# Minibinder edits against an HTH asnC-type protein

The target was an HTH asnC-type domain-containing protein from Gammaproteobacteria, or possibly one domain of it.

Target sequence: MDAIDIRLLKLLQNNAEMTIQSLSKEVHLSTTPCWKRINQLKKLGYISKTVSLIDRKRIGLKVTTMVFVTVNTHDPEKLRLFARTIQELPEVIECFRMSGEIDYILKVVVNDIDSYDSFYKRLIEKVHFLKVTSHFAIEEIKSTTEIPLDHLEK

Starting binder, 66 residues: GPPKVFSVEFKEGDSYEDFSLLLKAINKPFEEFQAAGDVSDEAIQALAAEINKIHAENEARKAARQ

Predicted structure:
Amino acid sequence: MDAIDIRLLKLLQNNAEMTIQSLSKEVHLSTTPCWKRINQLKKLGYISKTVSLIDRKRIGLKVTTMVFVTVNTHDPEKLRLFARTIQELPEVIECFRMSGEIDYILKVVVNDIDSYDSFYKRLIEKVHFLKVTSHFAIEEIKSTTEIPLDHLEK
Amino acid sequence: GPPKVFSVEFKEGDSYEDFSLLLKAINKPFEEFQAAGDVSDEAIQALAAEINKIHAENEARKAARQ
């Protein structure tokens, strides 16, 4: 991966709808070699997929909850069941198993607090918790899909 | 500050009903906060008092159960 590839990654993660003509101008290539580089980045898995981002507020998903979970057992079978259960809940958009006193952190998106109540009822029907703390996000200061690439530069 | 009143804890031994009562108490104040970007100190203190009352009633019910 060279400086041109890194610049293509920076451009594409900011706007994947850029045309080959615009991309090639930005990296000072003709369109054919630019297109070949992008396809190689996809083939090698540096570009894993392309998706549209949906504005949660515009579609009514107004409540983001950070859920801190402690469980009473670390039995591998029960941990696998928990992970499978979480993967089946569409309201959970992120889940991390943590080092330290908190076992899991979930990021949950719902319309309102009544919807969160309904989600929580479904969750506790499937999993037993020692402690669950729900923190409702007040302000989303930053949320981005762009990742830093500076470590790839010399 | 205001963020503490919008946090709800469930511990082993709590019933879903107790958790749901806490969510119902914060529902409208949280929606108002989201819409206005602010909540008066009086409204926060009133909510905190209601939450404390719900916690006290929940603890009394837990003690009476067994």

The site combined an exposed strand edge (target L130 to F136), a helix face (I113 to I124) and nearby residues including V63 and I138. The binder paired a strand with that edge and laid its first helix alongside the target helix.

All structures and binding outcomes here came from computation, and none was measured. Each mutant was made from, and compared with, the best design so far, called the template.

## F10L and E12D

With F10L and E12D, the binder was predicted to hold the target less firmly. Both positions kept their backbone hydrogen bonds, and D12 added a hydrogen bond to target H128. Leucine still met target Y120, perhaps less favorably than a flat ring had, though the shortening at position 12 could also have been responsible.

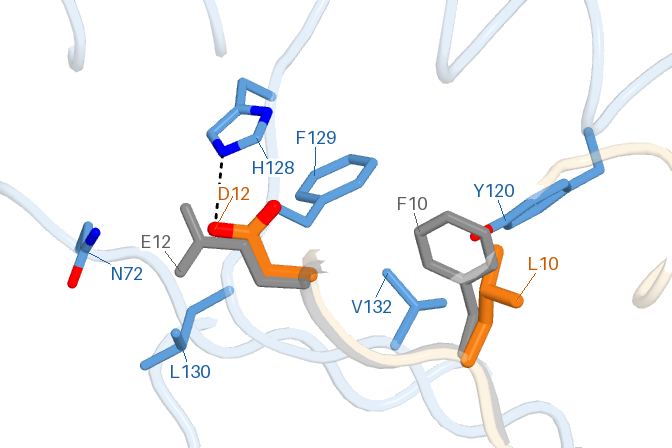
F10L and E12D near target Y120, H128, L130 and V132, with old side chains gray, new ones orange and target residues blue. Only one of the repeated predictions is pictured each time, with dashes for its possible hydrogen bonds; a bond that most other predictions lack is treated as absent in the text.

## E9D, E12D and Q34P

In the E9D, E12D and Q34P mutant, predicted recognition of the target was far poorer than in the template. No reliable bound arrangement emerged, so the new contacts were unknown. Binder E9 had formed a salt bridge with target K131, and Q34 a hydrogen bond to the target K62 backbone. Proline may have disrupted the binder's helix.

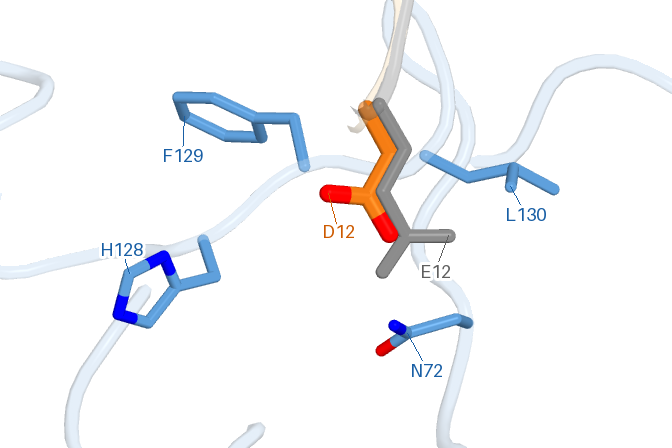
E12D beside target N72, H128, F129 and L130.

## N27L and F33K

As a result of N27L and F33K, predicted affinity was lost. Binder L27 reached target Y116 and F136 but could not keep asparagine's hydrogen bond to D114. K33 exchanged ring packing on target I138 for a backbone hydrogen bond. Each edit swapped the polarity of a contact, and either may have been costly.

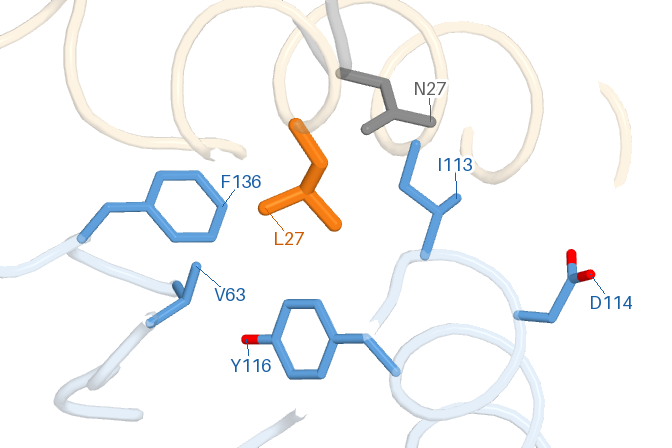
N27L among target I113, D114, Y116 and F136.

## E9Y, N27H and F33Y

Together, E9Y, N27H and F33Y were predicted to be about neutral for binding. Binder H27 preserved the hydrogen bond to target D114, and Y33 kept a ring on I138. Y9 rested on target T133 instead of pairing with K131, suggesting that the salt bridge was dispensable.

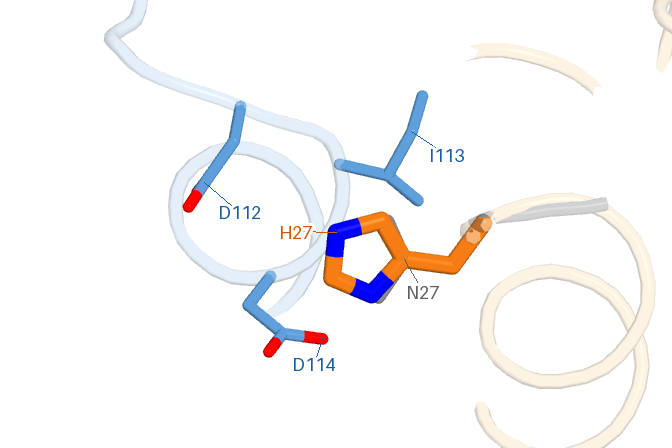
N27H beside target D112, I113 and D114.

## V8A, Y16N and I26R

With V8A, Y16N and I26R, the modelled binder held the target less firmly. Binder Y16 had hydrogen-bonded to target D117 and lain against K121 and I124, whereas the short asparagine only grazed Y120 and I124. That lost reach was a plausible cause, since A8 kept its strand pairing and R26 still met target I113 and F136.

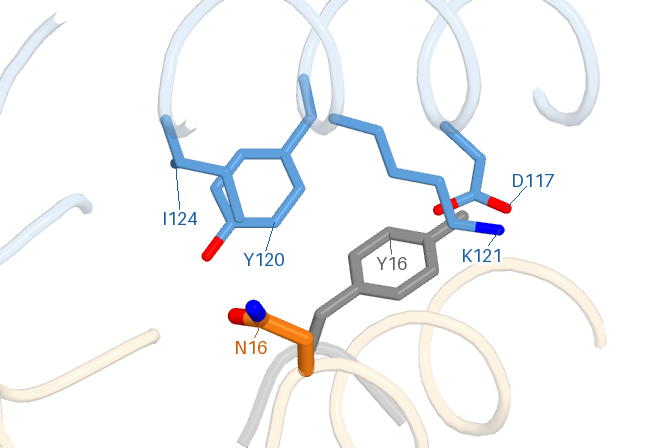
Y16N facing target D117, Y120, K121 and I124.

## E12P, L23F and F33A

In the E12P, L23F and F33A mutant, computed recognition was poorer than in the template. Proline, lacking an amide hydrogen, lost the backbone bond to target L130, and A33 scarcely reached I138. Binder F23 extended to target Y120 while F19 lost contact with it, hinting at crowding.

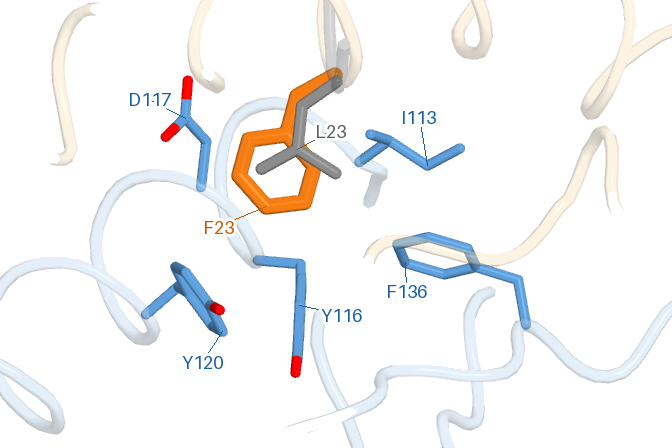
L23F among target I113, Y116, D117, Y120 and F136.

## S7K, S20K and L23H

S7K, S20K and L23H together lowered predicted affinity. The lysines replaced serine hydrogen bonds to target H135 and D117 with packing contacts. Binder H23 bonded to D117 but lost target F136, and its polar ring may have suited this largely hydrophobic pocket poorly.

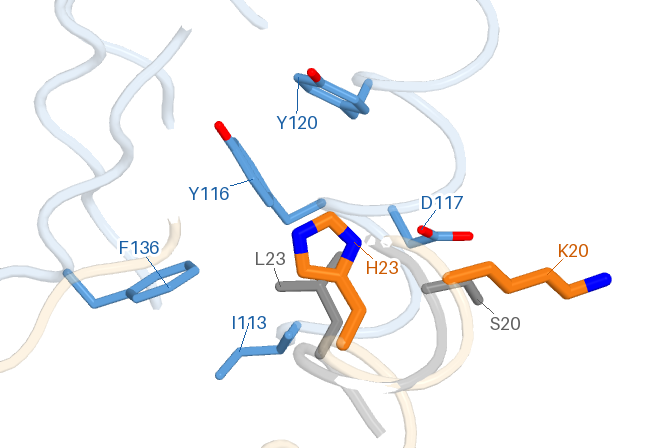
L23H and S20K near target I113, Y116, D117 and F136.

## E12K and Y16K

Applied to this binder, E12K and Y16K were predicted to be roughly neutral. K12 kept the backbone bond to target L130, so charge seemed to matter little there. K16 lost the hydrogen bond to target D117 but still lay against I124, where its long aliphatic stem may have stood in for the ring.

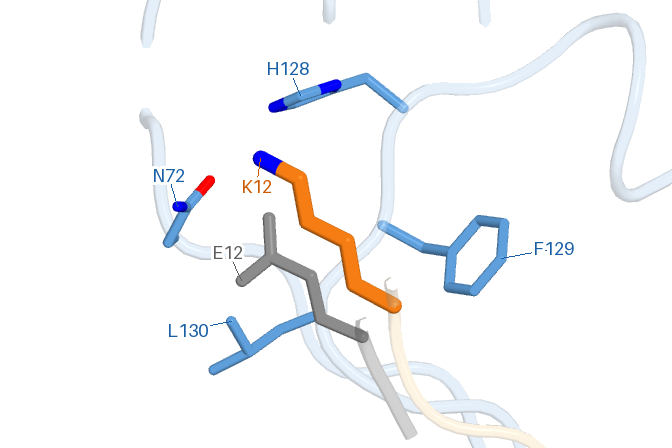
E12K beside target N72, H128, F129 and L130.

## E31M and R65K

With E31M and R65K, the binder was predicted to hold the target more firmly. Binder E31 had sat near the like-charged target D112. Methionine removed that pairing and nestled against target K62, V63 and D112, while binder K24 gained a salt bridge to D117. Position 65 had no persistent target contact before or after, so E31M was the likelier contributor, although it was not tested alone. This mutant became the template.

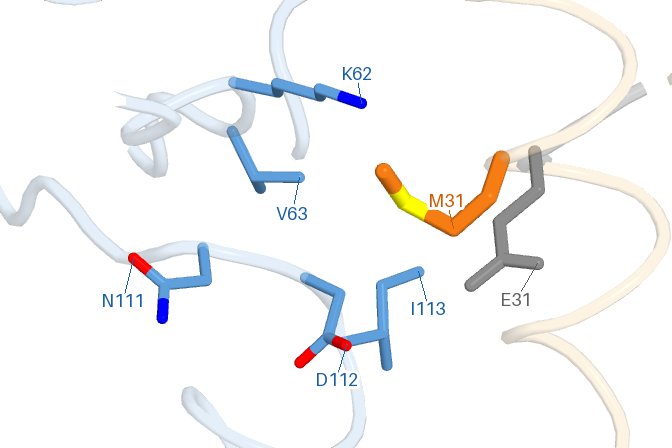
E31M against target K62, V63 and D112.

## Y16A and F19Y

In the Y16A and F19Y mutant, predicted recognition was far poorer than in the template. Binder A16 gave up target D117, Y120 and K121 and only brushed I124. Y19 stayed on target Y120 and added a hydrogen bond to S134, which evidently did not rescue the pair.

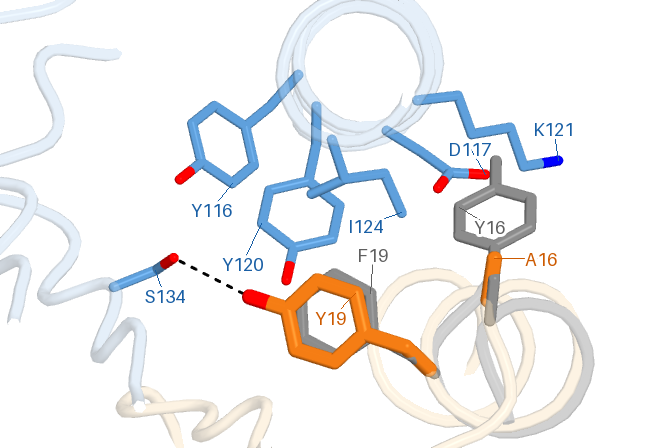
Y16A and F19Y near target D117, Y120, I124 and S134.

## K11M, F19V and F30L

As a result of K11M, F19V and F30L, modelled affinity fell. Binder M11 made closer contact with target K131, and V19 still touched Y120. L30 retained target I113 and F136 but no longer reached V63. The smaller side chains at 19 and 30 may have left the interface underfilled.

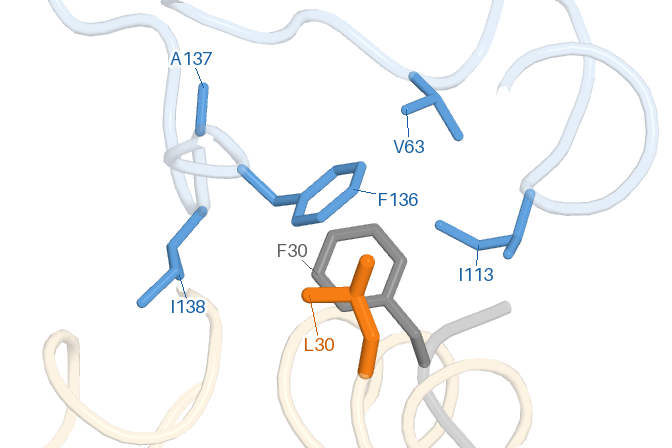
F30L among target V63, I113 and F136.

## Y16F, F19Y and F33L

Y16F, F19Y and F33L were predicted to be strongly detrimental to binding. Binder F16 kept its packing but lost the hydrogen bond to target D117, and L33 made only glancing contact with I138. Y19 again bonded to target S134. Its presence in both this and the Y16A mutant suggested a poorly accommodated hydroxyl, though accompanying edits left that uncertain.

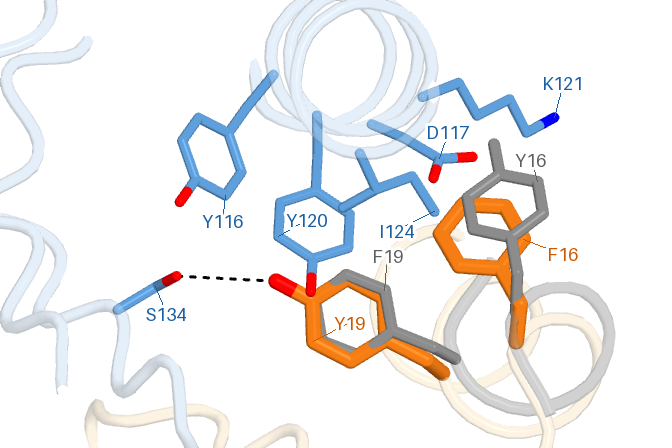
Y16F and F19Y near target D117, Y120, K121 and S134.

## E9W and Q34M

With E9W and Q34M, the binder was expected to hold the target about as firmly as before. W9 lay on target T133 in place of the K131 salt bridge, and M34 traded a hydrogen bond to the K62 backbone for contact with I138. New packing may have offset these polar losses.

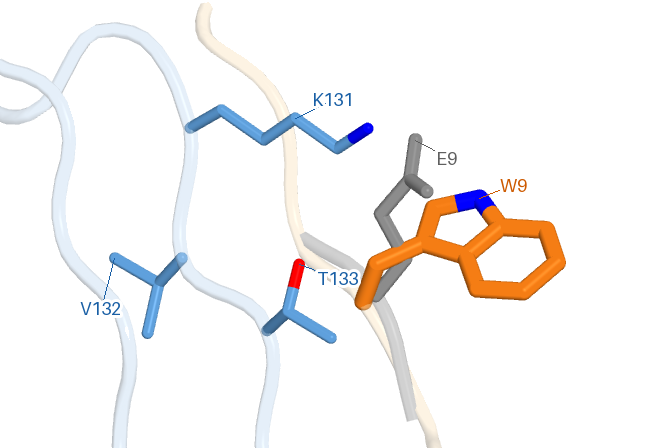
W9, from edit E9W, beside target K131, V132 and T133.

## L23Y and K24R

In the L23Y and K24R mutant, computed recognition was far poorer than in the template. Binder R24 lost the salt bridge to target D117. Y23 touched the same residues as leucine, so the contacts did not readily explain so large a drop. As with phenylalanine and histidine, a rigid ring may have fitted this pocket badly.

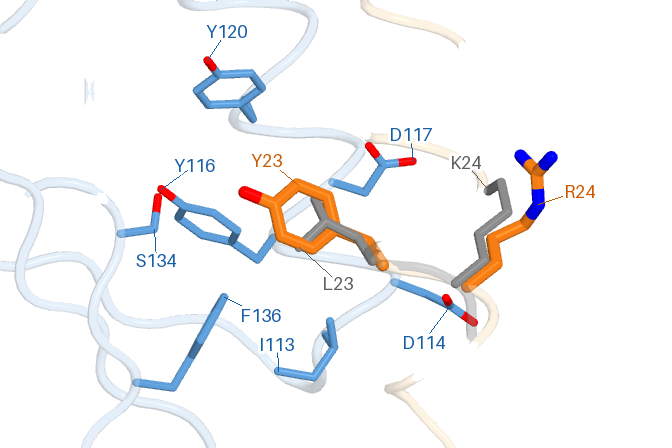
L23Y and K24R near target I113, D114, Y116, D117 and F136.

## F19Q, F30I and I44R

F19Q, F30I and I44R brought a large loss of predicted affinity. Binder Q19 hardly met target Y120, I30 kept F136 but lost V63 and I113, and R44 left I138. Every edit removed hydrophobic contact, and the effects probably accumulated.

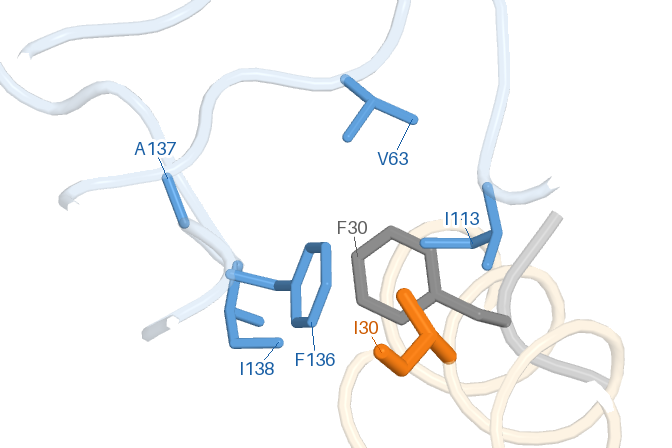
F30I near target V63, I113 and F136.

## F10H, F19L and L21I

Applied together, F10H, F19L and L21I were predicted to benefit binding. Binder H10 kept a ring against target Y120 and its backbone bond to V132, and added a hydrogen bond to Y120. L19 maintained hydrophobic contact with that tyrosine, while position 21 remained without lasting target contact. The new bond may have helped, but no edit was isolated. The gain came despite lost salt bridges from binder E9 and K24, and this mutant became the template.

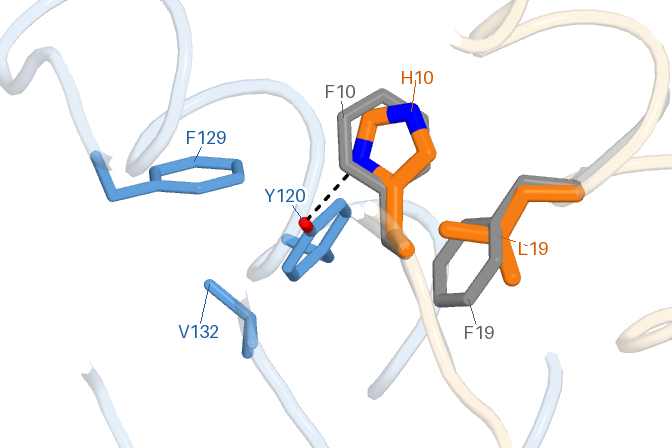
F10H and F19L near target Y120, F129 and V132.

## P3E, K4R and I44V

With P3E, K4R and I44V, the modelled binder held the target about as firmly as the template did. Positions 3 and 4 had no consistent target contact either way. Binder V44 still rested on target I138, so a smaller hydrophobic residue appeared sufficient. The template was retained.

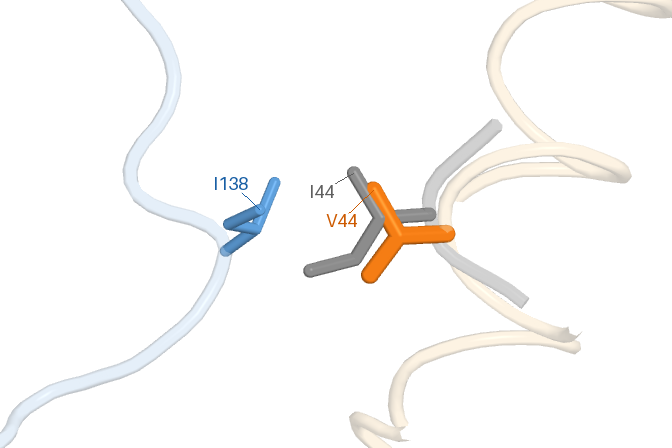
I44V beside target I138.

## The final design

The best design carried F10H, F19L, L21I, E31M and R65K. Its predicted binding was far better than that of the starting binder, and its interface was modelled with confidence.

Final sequence: GPPKVFSVEHKEGDSYEDLSILLKAINKPFMEFQAAGDVSDEAIQALAAEINKIHAENEARKAAKQ

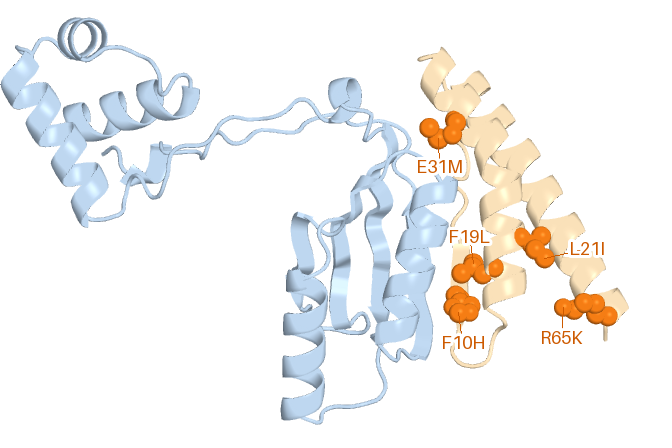
The final complex, with the target pale blue, the binder pale orange and side chains that differ from the start as orange spheres.

## What the predictions favored

Because edits came in groups, the preferences at single positions were inferences. The predictions favored a binder strand whose positions 8, 10 and 12 made backbone bonds to target S134, V132 and L130. Around target Y120, they favored histidine at binder 10 with leucine at 19, and a side chain at 16 long enough to reach target I124.

The hydrophobic patch around target I113 and F136 was best served by binder L23 and F30. Predictions also favored a hydrogen-bond donor at binder 27 for target D114, uncharged methionine at 31 beside D112, and an aromatic ring at 33 with a hydrophobic residue at 44 for I138. Binder 9 tolerated large aromatics, and its salt bridge appeared optional.

Changes to avoid, judging by predicted binding, were rings at binder 23, tyrosine or glutamine at 19, short side chains at 16, smaller ones at 30, aspartate or proline at 12, and proline at 34.